# Side-chain preferences of a minibinder against alkaline shock protein 23

The target was the bacterial alkaline shock protein 23. Its binding site comprised an exposed β-strand, an adjacent helix and the surrounding loops.

Target sequence: MTLEISNDYGKIDISNEVIASVVGGKAVECYGIVGMASRQQVRDGIAEILGHENYAKGIKVTENNGVVDIDMYIIVSYGVKISEVANNVQSTVKYTLEKSLNVSVNSINIFVQGVRVNNTGKKI

Starting 66-residue minibinder: DNIYTTIPLGGRIITVAVIENPNGDPEYPYRVRFEVDGIFRERDATDEEAQMALDLAQRLMELAAQ

This is the structural model for those sequences.
């Protein structure tokens, strides 16, 4: 699915895959987020953290009349305050999409799928 | 800008959600929804009550992860 953005220079097509990749990349930089989760990870109560190449699989982009809704499936760090983490990532992602990609955002919905100890040693 | 938590505990799936209240009430800016196995209750919530609901959900998730 491709989101079309009109501007003074014509139409610019931004794929939902690009939006999802940008959102996922920004989300994992936010304090308190250990990683992205698959959208189908809840059946056994164990949410798996998606590898770097699969961040977009934890993001659902829905477009309606040039405005997007973003659903983000995340794993948070043990001991963090979920309200603070979610509000921060919502603000960061909205700013990035609106200011950097000129994408109109209707909503950013956070789905916290699990809590893990932060495994920063794996990413360093 | 809604927040959903999914908590697998005791063989059940618990969902705690904080949803922006569509009526724009400044005293109750959120609705809190608790759902277990498809049965839910929800009510208007202050900002503090919404934060308390998410704090409870976090504690349940941490318990479930043990």
């Amino acid at each position: 699915m491709t989101l079309e953005i009109s501007n003074d220079y014509g139409k610019i097509d931004i794929s939902n895959e690009v939006i999802a990749s940008v959102v996922g990349g920004k989300a994992v930089e936010c304090y308190g987020i250990v990683g992205m989760a698959s959208r189908q990870q809840v059946r056994d109560g164990i949410a798996e953290i998606l590898g770097h190449e699969n961040y977009a699989k934890g993001i659902k982009v829905t477009e309606n009349n040039g405005v997007v809704d973003i659903d983000m499936y995340i794993i948070v760090s043990y001991g963090v305050k979920i309200s603070e983490v979610a509000n921060n990532v919502q603000s960061t992602v909205k700013y990035t999409l609106e200011k950097s990609l000129n994408v109109s955002v209707n909503s950013i919905n956070i789905f916290v799928q699990g809590v893990r100890v932060n495994n920063t040693g794996k990413k360093i | 800008d809604n927040i959903y938590t999914t908590i697998p505990l005791g063989g059940r799936i618990i969902t705690v959600a904080v949803i922006e209240n569509p009526n724009g009430d400044p005293e109750y800016p959120y609705r809190v929804r608790f759902e277990v196995d498809g049965i839910f209750r929800e009510r208007d919530a202050t900002d503090e009550e919404a934060q308390m609901a998410l704090d409870l959900a976090q504690r349940l998730m941490e318990l479930a992860a043990q």

All structures and changes in binding were computed, and none was confirmed by measurement. Initially, the binder's first strand paired with target I110 and V112, while its helix lay across target Y78 to S83 and the loop around V115. Each mutant was made from and compared with the best design so far, termed the reference.

## 1. Position 8

Mutating P to I at position 8 amounted to a predicted downgrade in binding. In the binder's first strand, proline had rested against target G45. Isoleucine kept that contact and reached target V42, but binder T5 lost touch with target I82, suggesting that the strand had shifted.

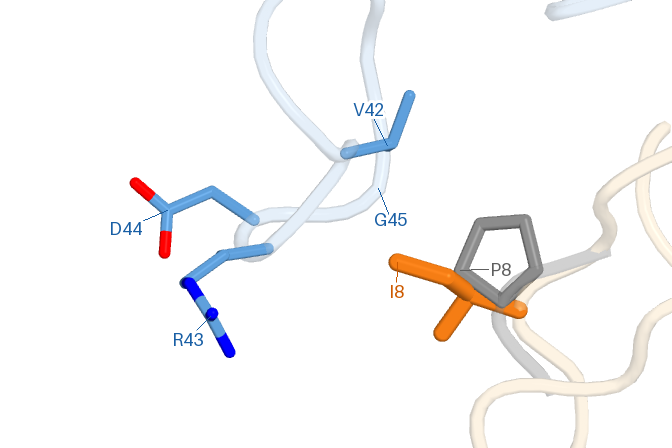
P to I at position 8, with the old side chain in gray, the new in orange, and target V42, R43, D44 and G45 in blue. These views use one predicted model apiece and draw its polar contacts as dashes; the discussion ignores those that don't recur across predictions.

## 2. Position 54

With L to A at position 54, predicted affinity worsened. This helix leucine had leaned on target S83, and the mutant could not be placed reliably on the target. Alanine was probably too short to provide the same support.

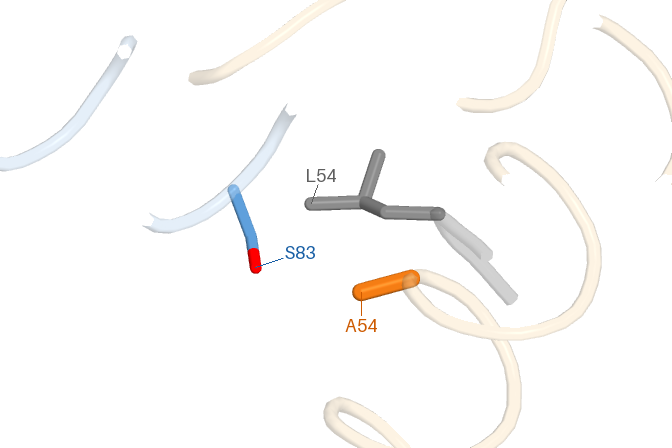
L to A at position 54, beside target S83.

## 3. Position 4

Y to R at position 4 strongly disfavored predicted binding. Tyrosine had covered target F111 while its backbone paired with target I110 and V112. No dependable complex emerged with arginine, whose flexible, charged side chain was presumably a poor substitute for an aromatic ring.

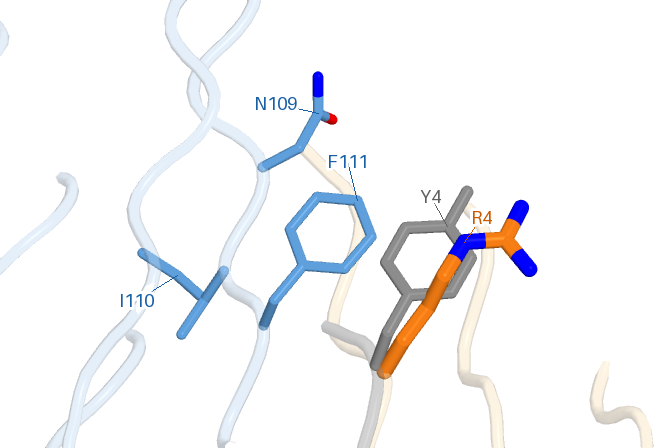
Y to R at position 4, with target N109, I110 and F111.

## 4. Positions 58, 62 and 66

Together, Q to R at position 58, E to K at position 62 and Q to K at position 66 were a large predicted downgrade. Binder Q58 and E62 had hydrogen-bonded to the target backbone at V80 and G79 and lain against target I82 and Y78, whereas Q66 only grazed the surface. The mutant's placement was uncertain. Added positive charge near target K81 may have contributed, but no mutation was isolated.

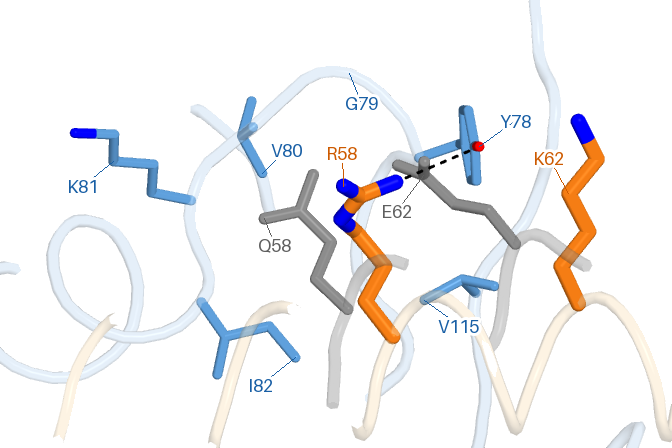
Q to R at position 58 and E to K at position 62, with target Y78 to I82 and V115.

## 5. Position 5

After T to I at position 5, predicted affinity improved greatly. Both residues contacted target I82 and V112, but isoleucine lacks a hydroxyl and probably suited this hydrophobic patch better. Hydrogen bonds also appeared from binder Q51, Q58 and Q66 to target S83, the I82 backbone and Y78, respectively. This mutant became the reference.

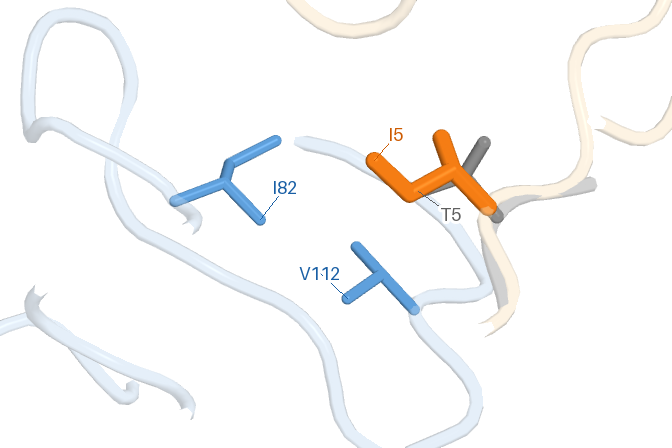
T to I at position 5, beside target I82 and V112.

## 6. Positions 2, 58 and 62

Combining N to D at position 2, Q to A at position 58 and E to L at position 62 weighed heavily against predicted binding. Binder D2 kept its strand pairing but lost packing against target N109 and a backbone bond to target Q90. In the helix, A58 and L62 could not hydrogen-bond to the target backbone, and binder Q66 lost its bond to target Y78. New nonpolar contacts from L62 to target V115 and V117 apparently did not compensate.

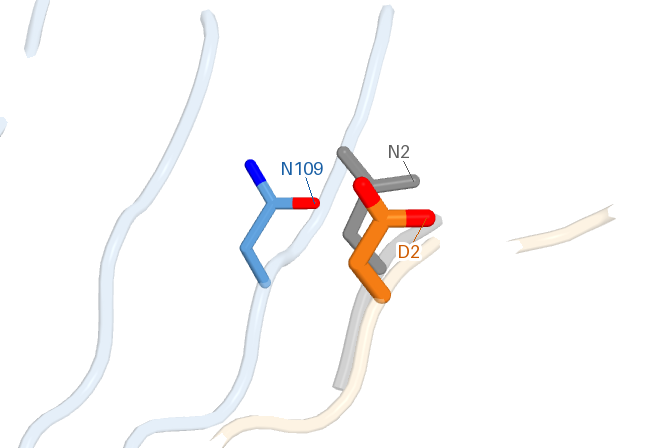
N to D at position 2, beside target N109.

## 7. Position 61

M to R at position 61 represented a large downgrade in computed binding. The helix methionine had nestled against target V112, G114 and V115. Arginine gave no trustworthy arrangement, plausibly because burying a charge on this nonpolar surface was costly.

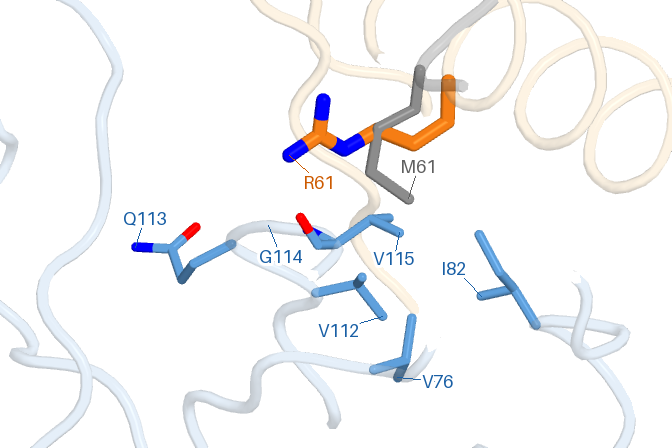
M to R at position 61, with target V76, I82 and V112 to V115.

## 8. Positions 2 and 66

With N to R at position 2 and Q to M at position 66, predicted affinity fell. Binder R2 stayed against target N109 but lost the backbone hydrogen bond to target Q90. At the binder's C-terminus, methionine could not reproduce glutamine's hydrogen bond to target Y78. Either loss could have mattered.

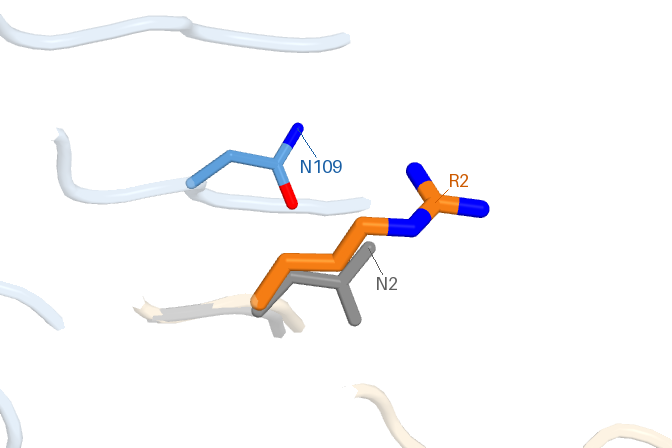
N to R at position 2, beside target N109.

## 9. Positions 1, 3 and 61

D to E at position 1, I to V at position 3 and M to Q at position 61 jointly disfavored predicted binding by a wide margin. Binder D1 had bonded to the target I108 backbone, and binder I3 had touched target A86. The new complex was too uncertain to interpret. A polar amide facing target V112 and V115 was one possible cause, although the other mutations could not be excluded.

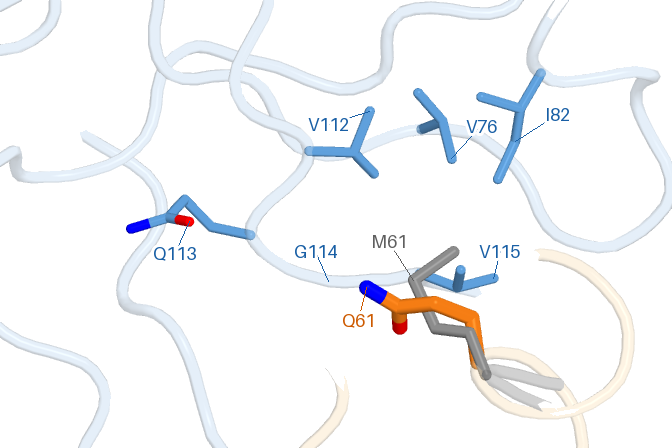
M to Q at position 61, with target V76, I82 and V112 to V115.

## 10. Positions 3, 62 and 66

I to Y at position 3, E to I at position 62 and Q to M at position 66 added up to a large predicted downgrade. No reliable binding geometry was found. Tyrosine may have been too bulky beside target A86, while the other mutations removed the groups that had hydrogen-bonded to target G79 and Y78.

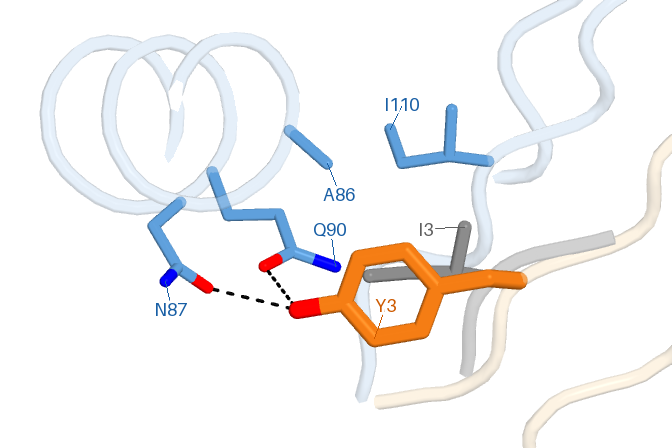
I to Y at position 3, with target A86, N87, Q90 and I110.

## 11. Positions 12 and 61

Following R to H at position 12 and M to L at position 61, predicted affinity improved. Position 12, in the binder's second strand, made no persistent target contact with either residue. Binder L61 retained target G114 and V115 but lost V112, so the contacts did not explain the gain, although leucine kept the position nonpolar. Both mutations were carried forward.

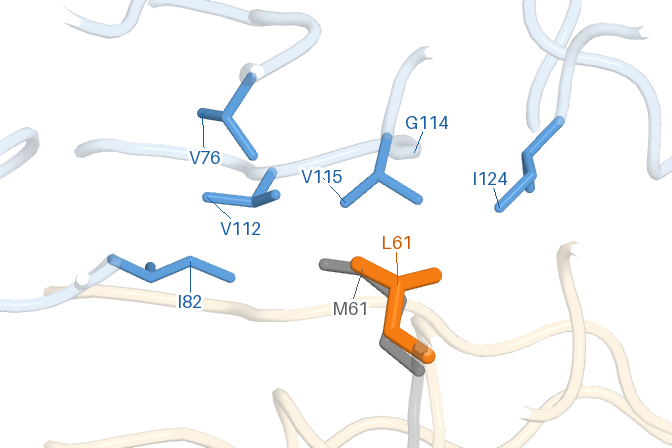
M to L at position 61, with target residues including I82, V112, G114 and V115.

## 12. Position 1

D to S at position 1 had an essentially neutral influence on predicted binding. Serine gave up contact with target Q90 but preserved the hydrogen bond to the target I108 backbone, suggesting that the acidic side chain was dispensable. The reference was retained.

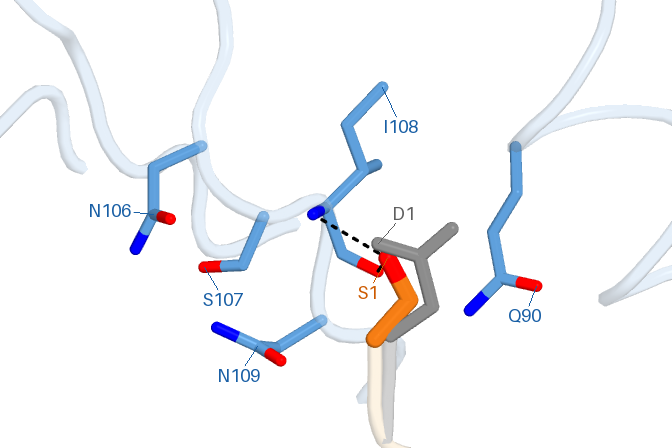
D to S at position 1, with target Q90 and N106 to N109.

## 13. Position 2

N to H at position 2 was a downgrade in modelled binding. Histidine preserved the backbone hydrogen bonds to target Q90, N109 and I110 and added packing against N109. These contacts left the decline unexplained.

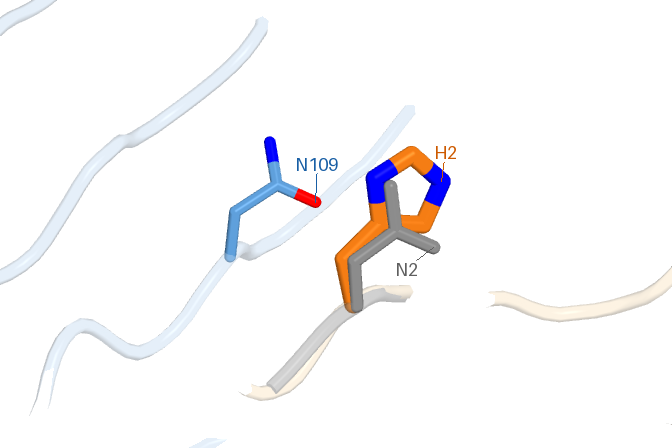
N to H at position 2, beside target N109.

## 14. Positions 1, 6 and 13

With D to S at position 1, T to N at position 6 and I to L at position 13, predicted affinity rose. Binder N6 remained paired with target V112 and added a hydrogen bond to target Q113, perhaps through the longer reach of its amide. In the second strand, L13 met target Q41, whereas isoleucine had lacked a steady partner. The serine had been neutral alone, which pointed to the other mutations without separating them. All three entered the reference.

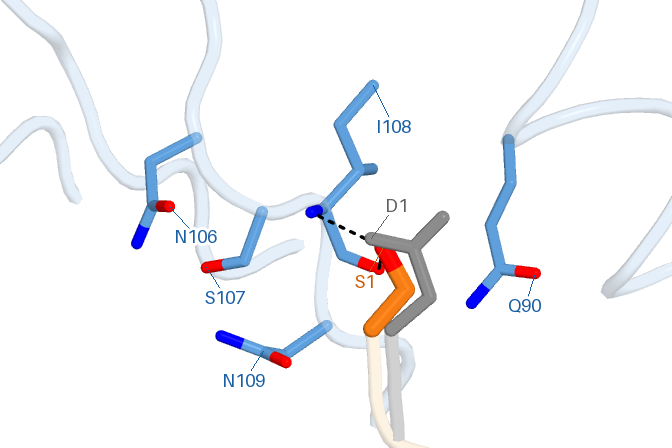
D to S at position 1, near target Q90, I108 and N109.

## 15. Positions 13, 61 and 62

L to I at position 13, L to V at position 61 and E to D at position 62 together strongly disfavored predicted binding. Binder I13 lost target Q41, and binder V61 exchanged target G114 for I82. Binder D62, probably too short, lost the target G79 bond and V115 contact and only brushed Y78. A new contact between binder A65 and target Y78 apparently did not offset these changes.

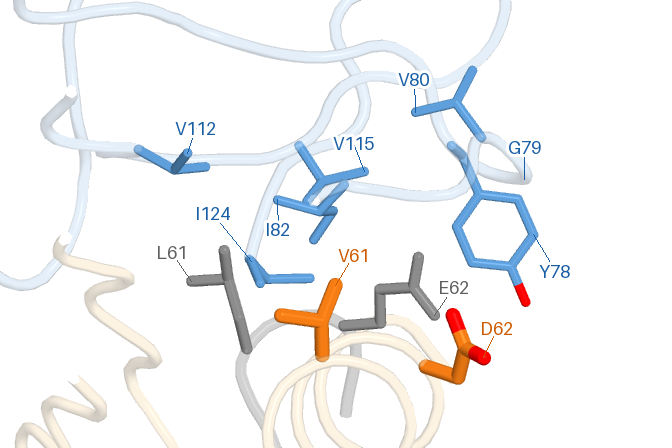
L to V at position 61 and E to D at position 62, with target residues including Y78, G79, I82 and V115.

## 16. Positions 19 and 51

I to M at position 19 with Q to E at position 51 was roughly neutral for predicted binding. Neither residue at position 19 engaged the target consistently. In the binder helix, E51 kept the hydrogen bond to target S83 and added a salt bridge with target K81, whose benefit may have been offset by the cost of desolvating the charges. Neither mutation was kept.

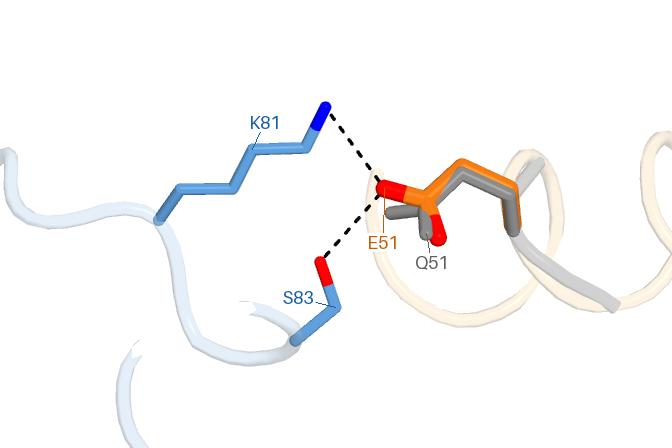
Q to E at position 51, with target K81 and S83.

## The final design and the target's preferences

Mutant 14 was the best design overall and was predicted to bind far better than the starting minibinder. It carried D to S at position 1, T to I at position 5, T to N at position 6, R to H at position 12, I to L at position 13 and M to L at position 61.

Final sequence: SNIYINIPLGGHLITVAVIENPNGDPEYPYRVRFEVDGIFRERDATDEEAQMALDLAQRLLELAAQ

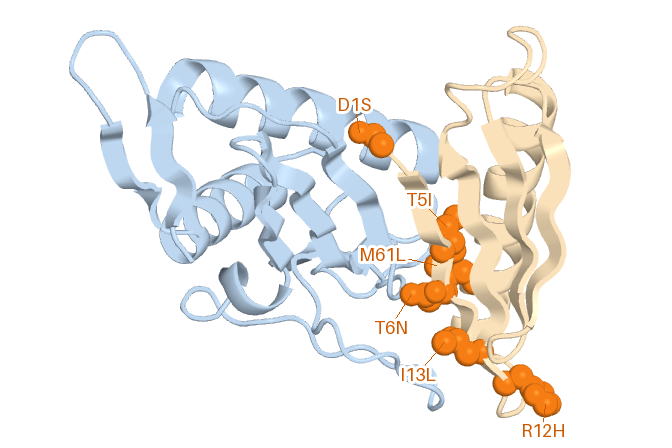
The final complex, with the target in pale blue, the binder in pale orange and side chains that differ from the start as orange spheres.

The predictions favored a binder strand paired with target I110 and V112, bearing asparagine at position 2, an aromatic ring at position 4 against target F111, and proline at position 8. The clearest single gain came from hydrophobic isoleucine at position 5, facing target I82 and V112. Binder N6 and L13 were favored in combination, and the final model also held a salt bridge from binder D37 to target R43.

Along the binder helix, the predictions favored leucine at position 54 against target S83 and a nonpolar residue such as leucine at position 61 against target G114 and V115. Long polar side chains at positions 58 and 62 appeared to suit the target's loop backbone, although they were only changed alongside other positions. The changes to avoid were arginine at position 4 or 61, histidine at position 2, isoleucine at position 8, alanine at position 54, and combinations that removed the hydrogen bonds of binder Q58, E62 or Q66.